# Mutations in a minibinder against a Hymenobacter 2'-5' RNA ligase

Target, 2'-5' RNA ligase from Hymenobacter: MNLYLVALLPPEPIRSEVWALKQEVHQRTGSRNAISLPAHITLVPPLRQPPAFDAAAAAALRAFAATQSACAIGLENFAWFQRRTLYVHVSRPAAVQELHNALYQWCATRLPVVPAPTRPFVPHVTLATRDLPPDMTAALHAEFQRRTYIASAIWHELVLFRHDGRNWQPRETLHLPFGIPTPE

Starting binder: SAYEEFREAVLWYRDKWKLEDGAGLTEEEDRAEFERDKAAVEALLAQLEGSGEDEAEAQRLYDEVMAEVR

Computed backbone of the complex, before any changes:
């Protein structure tokens, strides 16, 4: 059994800027979960599957990516889920919401082992998760409430990640075409 | 086997909760799901009481996972 995750990744400079924020929080708090992956928006959360899923998922996602367009996405400042997950807020979510919905419609017929979502999709870029020390969260809340981060870009890298028991590694990187209308 | 069932459950629990961020859930919903999943793993661990080496190995794996997932 391997662990798989599907994500949309930002271009530079956003990738390095968000990575620096993840590293800062890690260095200050010792939290490690969020530095196991680069900057990303999760589309399919961690899913345990046999090794045969590897080739099937790569093929299905390659076909899917060819039907989609790169996503215009805005990032604006920081927020929290509950009191323990710190993330960068997605201020313009429409394109990635559409990509998420199209992906799950595609998987329903082409990769049905991927379960349907059981909750609303809230696109976000995680900086730290539940391994933040509880005694540090109040200070982090106050600080990140005052900080600003604003970025906007076209995101075009759809990545299938595989965890091999040690690390997350990109198994397949798919490039979403930039939105040029094609004849029907 | 009972040990293999436990091992699959505790590793699934680890993999889920290591990256779970609570998006789209209330705090109560997130806590209830976390405690329910934890209790399910603990029930499988309890079924290994008196199984000797399987119980000892399961306890070691459980302790490792629970230290990693808080």
């Amino acid at each position: 059994m391997n662990l798989y995750l599907v994500a949309l990744l930002p271009p530079e400079p956003i990738r390095s800027e968000v990575w620096a924020l993840k590293q800062e929080v890690h260095q200050r708090t010792g939290s490690r979960n969020a530095i196991s992956l680069p900057a990303h928006i999760t589309l399919v959360p961690p899913l345990r599957q046999p090794p045969a899923f590897d080739a099937a998922a790569a093929a299905a996602l390659r076909a899917f990516a060819a039907t989609q367009s790169a996503c215009a996405i805005g990032l604006e400042n920081f927020a929290w889920f509950q009191r323990r997950t710190l993330y960068v807020h997605v201020s313009r979510p429409a394109a990635v919401q559409e990509l998420h919905n199209a992906l799950y419609q595609w998987c329903a017929t082409r990769l049905p082992v991927v379960p349907a979502p059981t909750r609303p999709f809230v696109p976000h870029v995680t900086l730290a998760t539940r391994d933040l020390p509880p005694d540090m969260t109040a200070a982090l809340h106050a600080e990140f409430q005052r900080r600003t981060y604003i970025a906007s870009a076209i995101w075009h890298e759809l990545v299938l990640f595989r965890h091999d028991g040690r690390n997350w590694q990109p198994r397949e990187t798919l490039h979403l075409p930039f939105g040029i209308p094609t004849p029907e | 086997s009972a040990y293999e069932e436990f091992r699959e459950a505790v590793l699934w629990y680890r993999d889920k909760w290591k990256l779970e961020d609570g998006a789209g859930l209330t705090e109560e919903e997130d806590r209830a799901e976390f405690e329910r999943d934890k209790a399910a793993v603990e029930a499988l661990l309890a079924q290994l009481e008196g199984s000797g080496e399987d119980e000892a190995e399961a306890q070691r794996l459980y302790d490792e996972v629970m230290a990693e997932v808080r």

All structures and binding outcomes here come from computational prediction, not measurement.

## D21T

Binder loop residue D21 hydrogen-bonds to target H124 and T126, makes a backbone hydrogen bond to T85, and touches F81. The D21T mutant should bind much less tightly than the running best, here the starting design. No reliable complex emerges, probably because threonine cannot replace the carboxylate's hydrogen bonds. D21 stays.

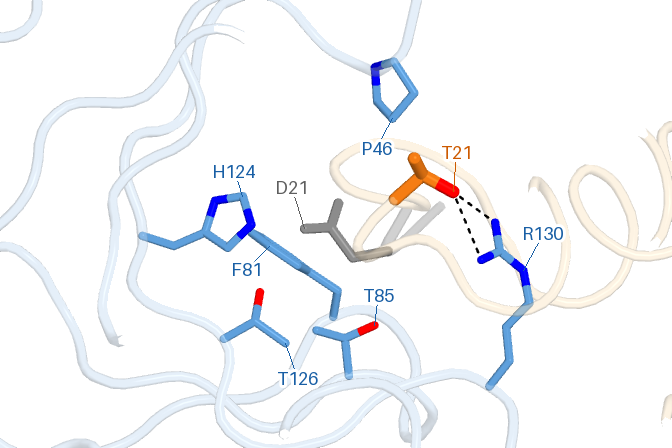
D21T near target T85, H124 and T126, with the old side chain gray, the new one orange and target residues blue. Only one of the repeated predictions is pictured each time, with dashes for its possible hydrogen bonds; the text follows the consensus of the predictions, so the two can differ.

## L25E

Binder loop residue L25 lies against target R119 and makes a backbone hydrogen bond to Q82. In the L25E mutant, predicted recognition is far poorer than in the running best. Its placement is uncertain despite the nearby positive charge, suggesting that this position needs nonpolar contact. The mutation is dropped.

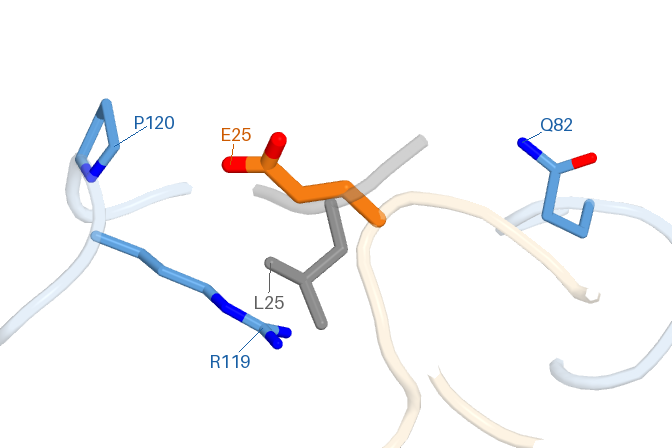
L25E near target Q82, R119 and P120.

## G24E

Binder G24, in the same loop, grazes target R119, P120 and V122. With G24E, we expect much looser binding. No dependable binding mode appears, perhaps because the loop needs glycine's backbone freedom. G24 stays.

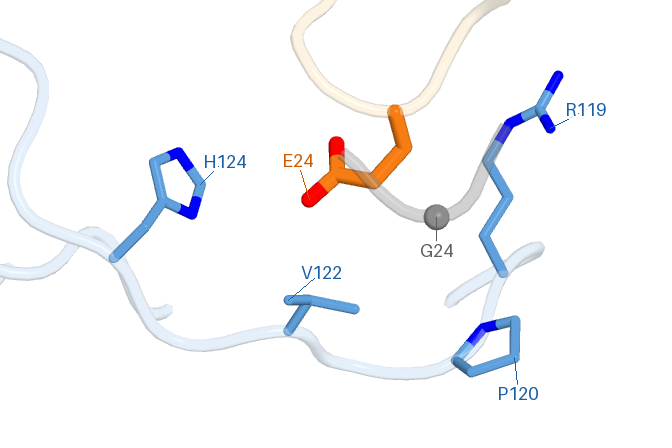
G24E near target R119, P120 and V122.

## E27D and D30E

In binder helix 2, E27 touches target Q82 and forms a salt bridge with R83, while D30 pairs with R84 and R130. If the binder undergoes E27D and D30E, its complex is predicted to form far less readily. The mutant cannot be placed reliably. Both charges are preserved, so reach may matter, but neither mutation can be blamed alone. Both are dropped.

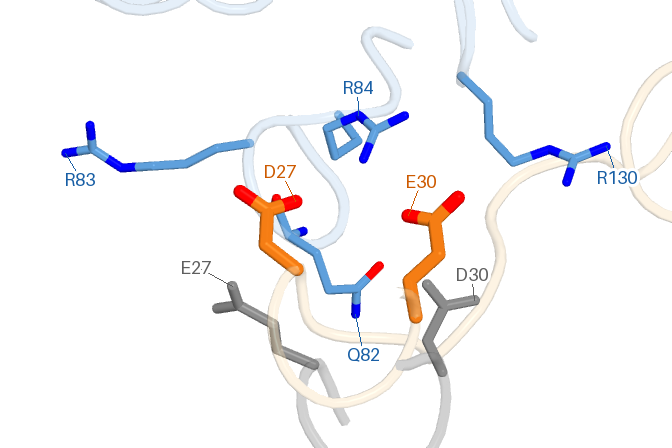
E27D and D30E near target Q82, R83, R84 and R130.

## L25Y

L25Y puts an aromatic ring where the binder's leucine meets target R119 and Q82. This mutant is a much weaker predicted hit than the running best. Its position on the target is unresolved, and tyrosine may be too bulky or polar here. It is discarded.

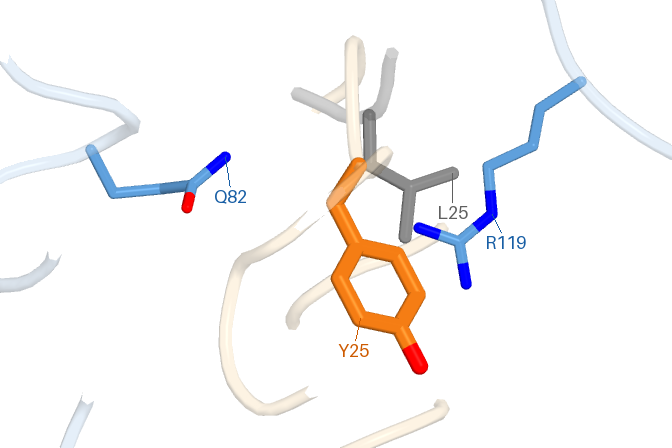
L25Y laid onto the earlier design's pose, near target Q82 and R119.

## A9E and F34M

Binder A9, in helix 1, has no stable target contact, and F34, in helix 2, rests against target R130. Given A9E and F34M, the model expects improved binding. E9 forms a salt bridge with target R48, while M34 only brushes R130. Binder E20 also gains contact with target P46, and binder D21 gains a backbone hydrogen bond to R119 but loses packing against H124. The new charge pair plausibly helps, although neither mutation is tested alone. Both enter the running best.

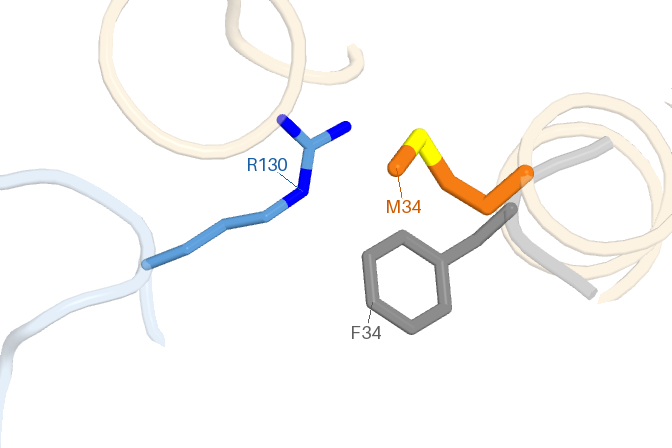
F34M beside target R130.

## L25I

L25I replaces the binder leucine next to target R119 and Q82 with its branched isomer. The mutant should bind more tightly than the running best. I25 keeps the R119 contact without the Q82 hydrogen bond, and binder D21 shifts a backbone hydrogen bond from target R119 to T85. Given the glutamate and tyrosine results, a compact aliphatic side chain seems to fit best, with isoleucine perhaps steadying the loop. L25I is carried forward.

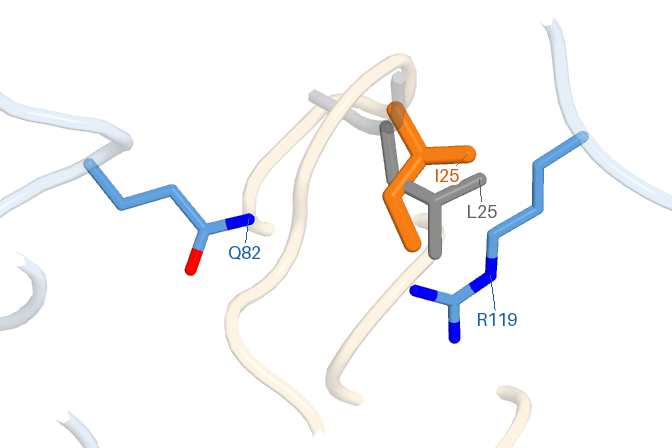
L25I near target Q82 and R119.

## D21E

D21E lengthens the binder aspartate that hydrogen-bonds to target T85, H124 and T126. Predicted recognition is far poorer than in the running best. The binder shifts, E21 finds no lasting contact, and binder E20 loses its salt bridge with target R119. Together with D21T, this suggests the site requires both a carboxylate and aspartate's length. D21 stays.

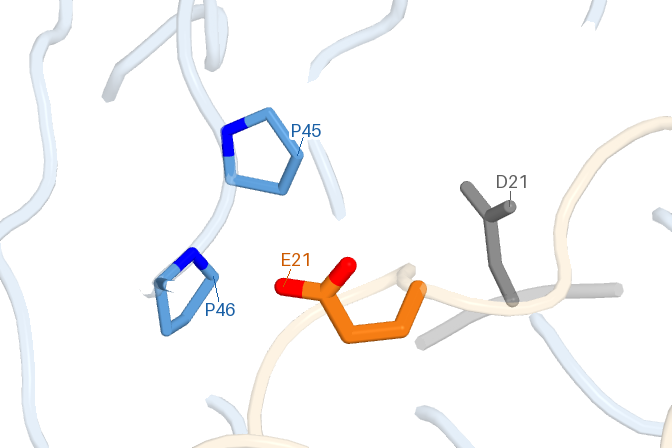
D21E near target P45 and P46, with the old binder laid onto the new pose.

## G22S

Binder loop residue G22 lightly contacts target F81, Q82 and R119. If we introduce G22S, we expect much looser binding. No trustworthy complex results, possibly because even a small side chain crowds or distorts the loop beside binder D21. G22 stays.

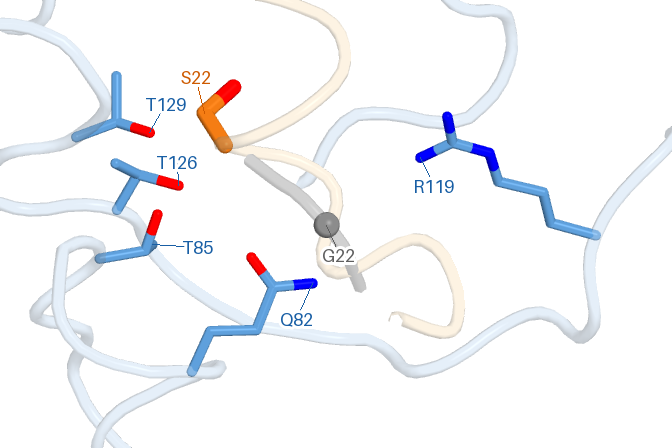
G22S laid onto the earlier design's pose, near target Q82, T85 and R119.

## L19T

Binder L19, at the end of helix 1, sits against target L37, P46 and W168. With L19T, the complex is predicted to form more readily. T19 gives up L37 but keeps the other two contacts and hydrogen-bonds to W168. Binder E8 gains a hydrogen bond to the backbone of target M1, while binder D15 leaves target L3. Threonine probably suits this spot by offering a methyl group for packing and a hydroxyl for the tryptophan's NH. L19T joins the running best.

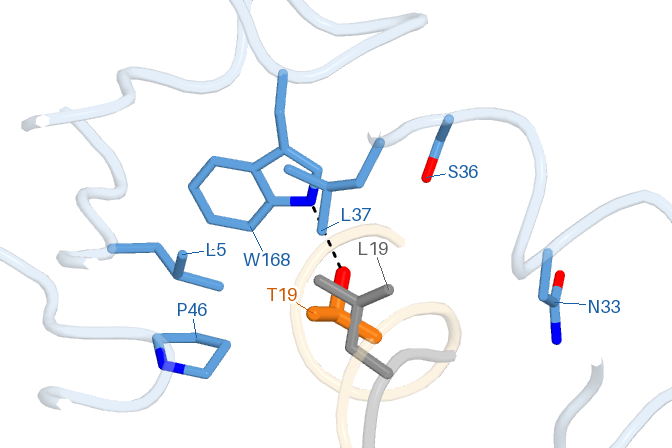
L19T near target L37, P46 and W168.

## W12E

Binder W12, in helix 1, lies across target L3 and R48. The W12E mutant is a much weaker predicted hit than the running best. Binder E12 and E8 both form salt bridges with R48, but position 12 loses L3, and the binder's E8 and E20 lose their bonds to target M1 and R119. Extra charge pairing apparently cannot replace the broad ring. W12 stays.

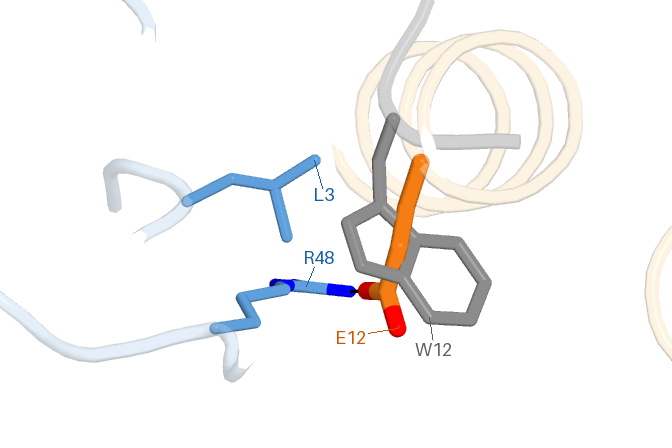
W12E near target L3 and R48.

## E27S

Binder E27 rests against target Q82 in the running best. Given E27S, the model expects greatly diminished binding. The mutant has no well-defined placement. Serine may be too short to reach Q82, which would also fit the earlier mutant containing E27D. E27 stays.

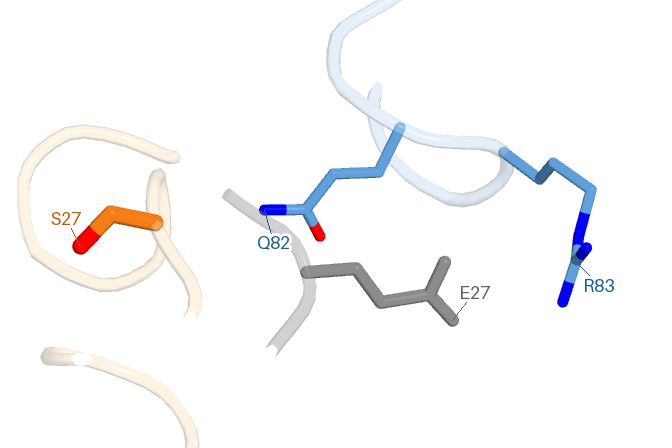
E27S laid onto the earlier design's pose, near target Q82 and R83.

## E20L

Binder loop residue E20 makes a salt bridge with target R119 and a backbone hydrogen bond to R130. The E20L mutant should bind much less tightly than the running best. No credible complex is found, probably because leucine offers these arginines no countercharge. The mutation is dropped.

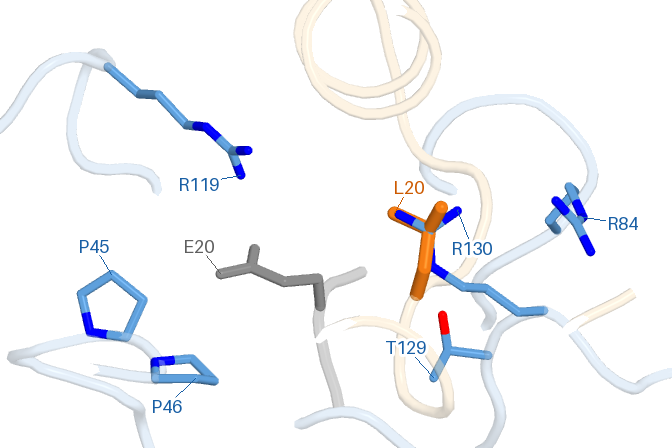
E20L laid onto the earlier design's pose, near target R119 and R130.

## W12D and D15F

In binder helix 1, W12 covers target L3 and R48, and D15 hydrogen-bonds to target H163. With W12D and D15F, predicted recognition is far poorer than in the running best. D12 pairs with R48, and F15 contacts target L3 and P46 instead of H163. Binder E8, E9 and R14 lose their bonds to target M1, R48 and G165. Removing tryptophan may be enough to explain this, so the effect of D15F is unknown. Neither is kept.

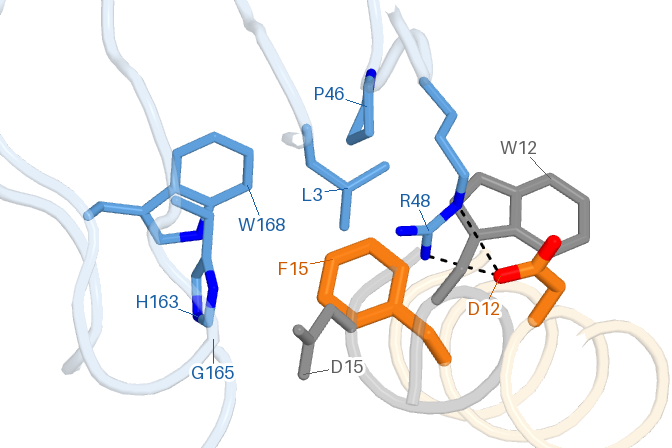
W12D and D15F near target L3, P46, R48 and H163.

## K18I

Binder K18, in helix 1, leans on target N33. If we introduce K18I, we expect much looser binding. I18 still touches N33, but binder E8 loses its hydrogen bond to target M1, and binder D21 trades its backbone bond to T85 for bonds to R119 and R130. The local contact does not explain the decline. K18 stays.

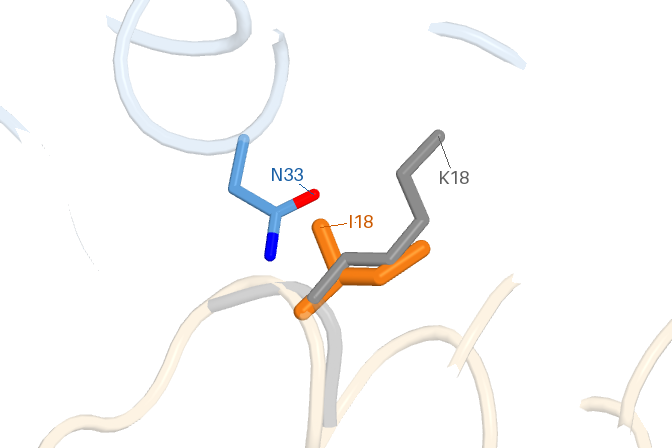
K18I beside target N33.

## W12H and E20K

Binder W12 contacts target L3 and R48, while binder E20 pairs with R119 and bonds through the backbone to R130. After W12H and E20K, the complex is predicted to form far less readily. H12 only skims R48, K20 puts a positive charge near R119, and binder E8, E9 and R14 again lose their bonds. Reduced packing and repulsion could both contribute. Both mutations are dropped.

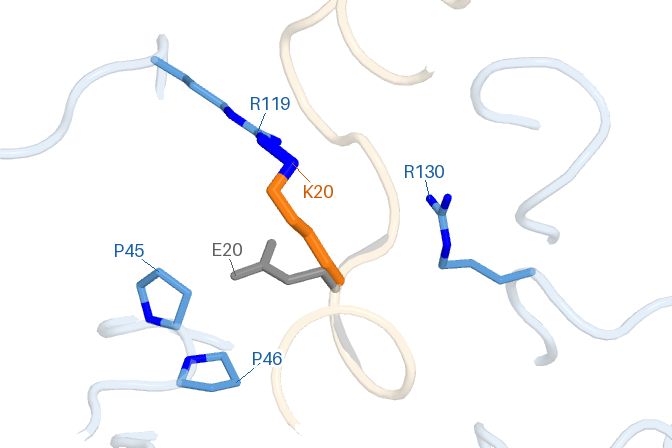
E20K near target P46, R119 and R130.

## K18M

K18M places an uncharged, unbranched side chain at the binder's contact with target N33. The mutant is a much weaker predicted hit than the running best. M18 keeps that contact, while binder E8 loses its bond to target M1. As with isoleucine, the contacts explain little, though lysine's charge or polarity may matter. K18 stays.

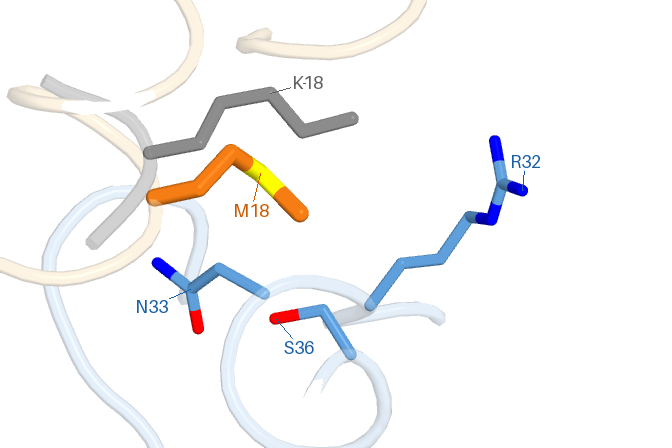
K18M near target R32, N33 and S36.

## A23Y

Binder loop residue A23 touches target F81. Given A23Y, the model expects greatly diminished binding. Y23 keeps F81 and adds target R119 and H124, but binder E8, R14 and D15 lose hydrogen bonds to target M1, G165 and H163. The large ring may gain local contact by displacing helix 1. A23 stays.

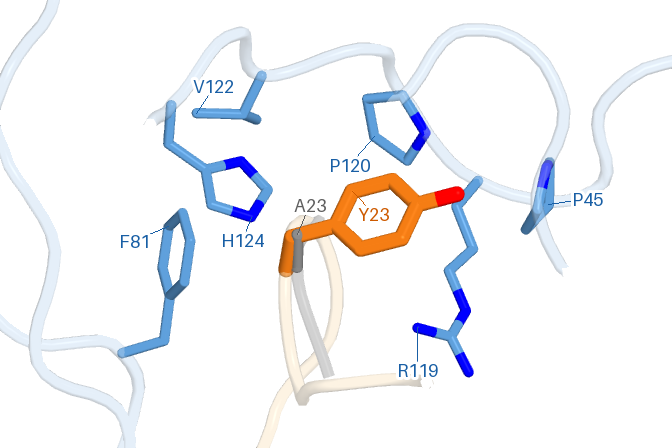
A23Y near target F81, R119 and H124.

## The final design

The best design overall carries A9E, L19T, L25I and F34M. It is predicted to bind far better than the starting design, with a confidently modelled interface.

Final binder: SAYEEFREEVLWYRDKWKTEDGAGITEEEDRAEMERDKAAVEALLAQLEGSGEDEAEAQRLYDEVMAEVR

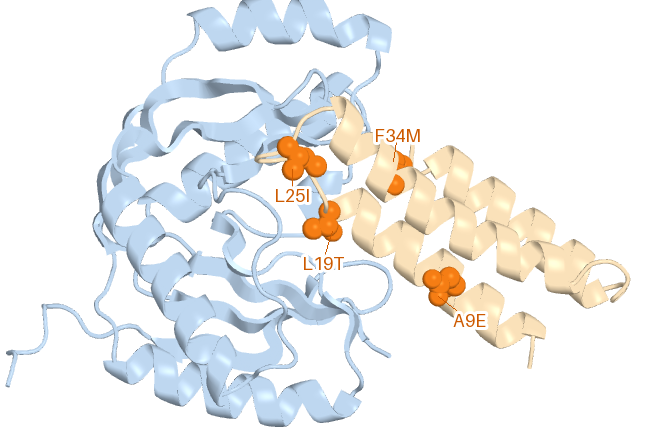
The final complex, with the target pale blue, the binder pale orange and side chains that differ from the start as orange spheres.

## What the target wants

The predictions favor a compact, acidic binder loop: aspartate at 21 for target T85, H124 and T126, and glutamate at 20 for R119. They also favor glycines at 22 and 24, alanine at 23, and isoleucine at 25 against R119.

In binder helix 1, they favor tryptophan at 12 over target L3 and R48, lysine at 18 beside N33, and threonine at 19 against P46 and W168. Glutamate at 9, facing R48, is supported only together with methionine at 34. In helix 2, binder E27 against target Q82 and D30 near R130 are worth preserving.

The predictions disfavor bulk in the loop, altered length at 21, loss of negative charge at 20, hydrophobic replacements at 18, and trading the tryptophan for another salt bridge.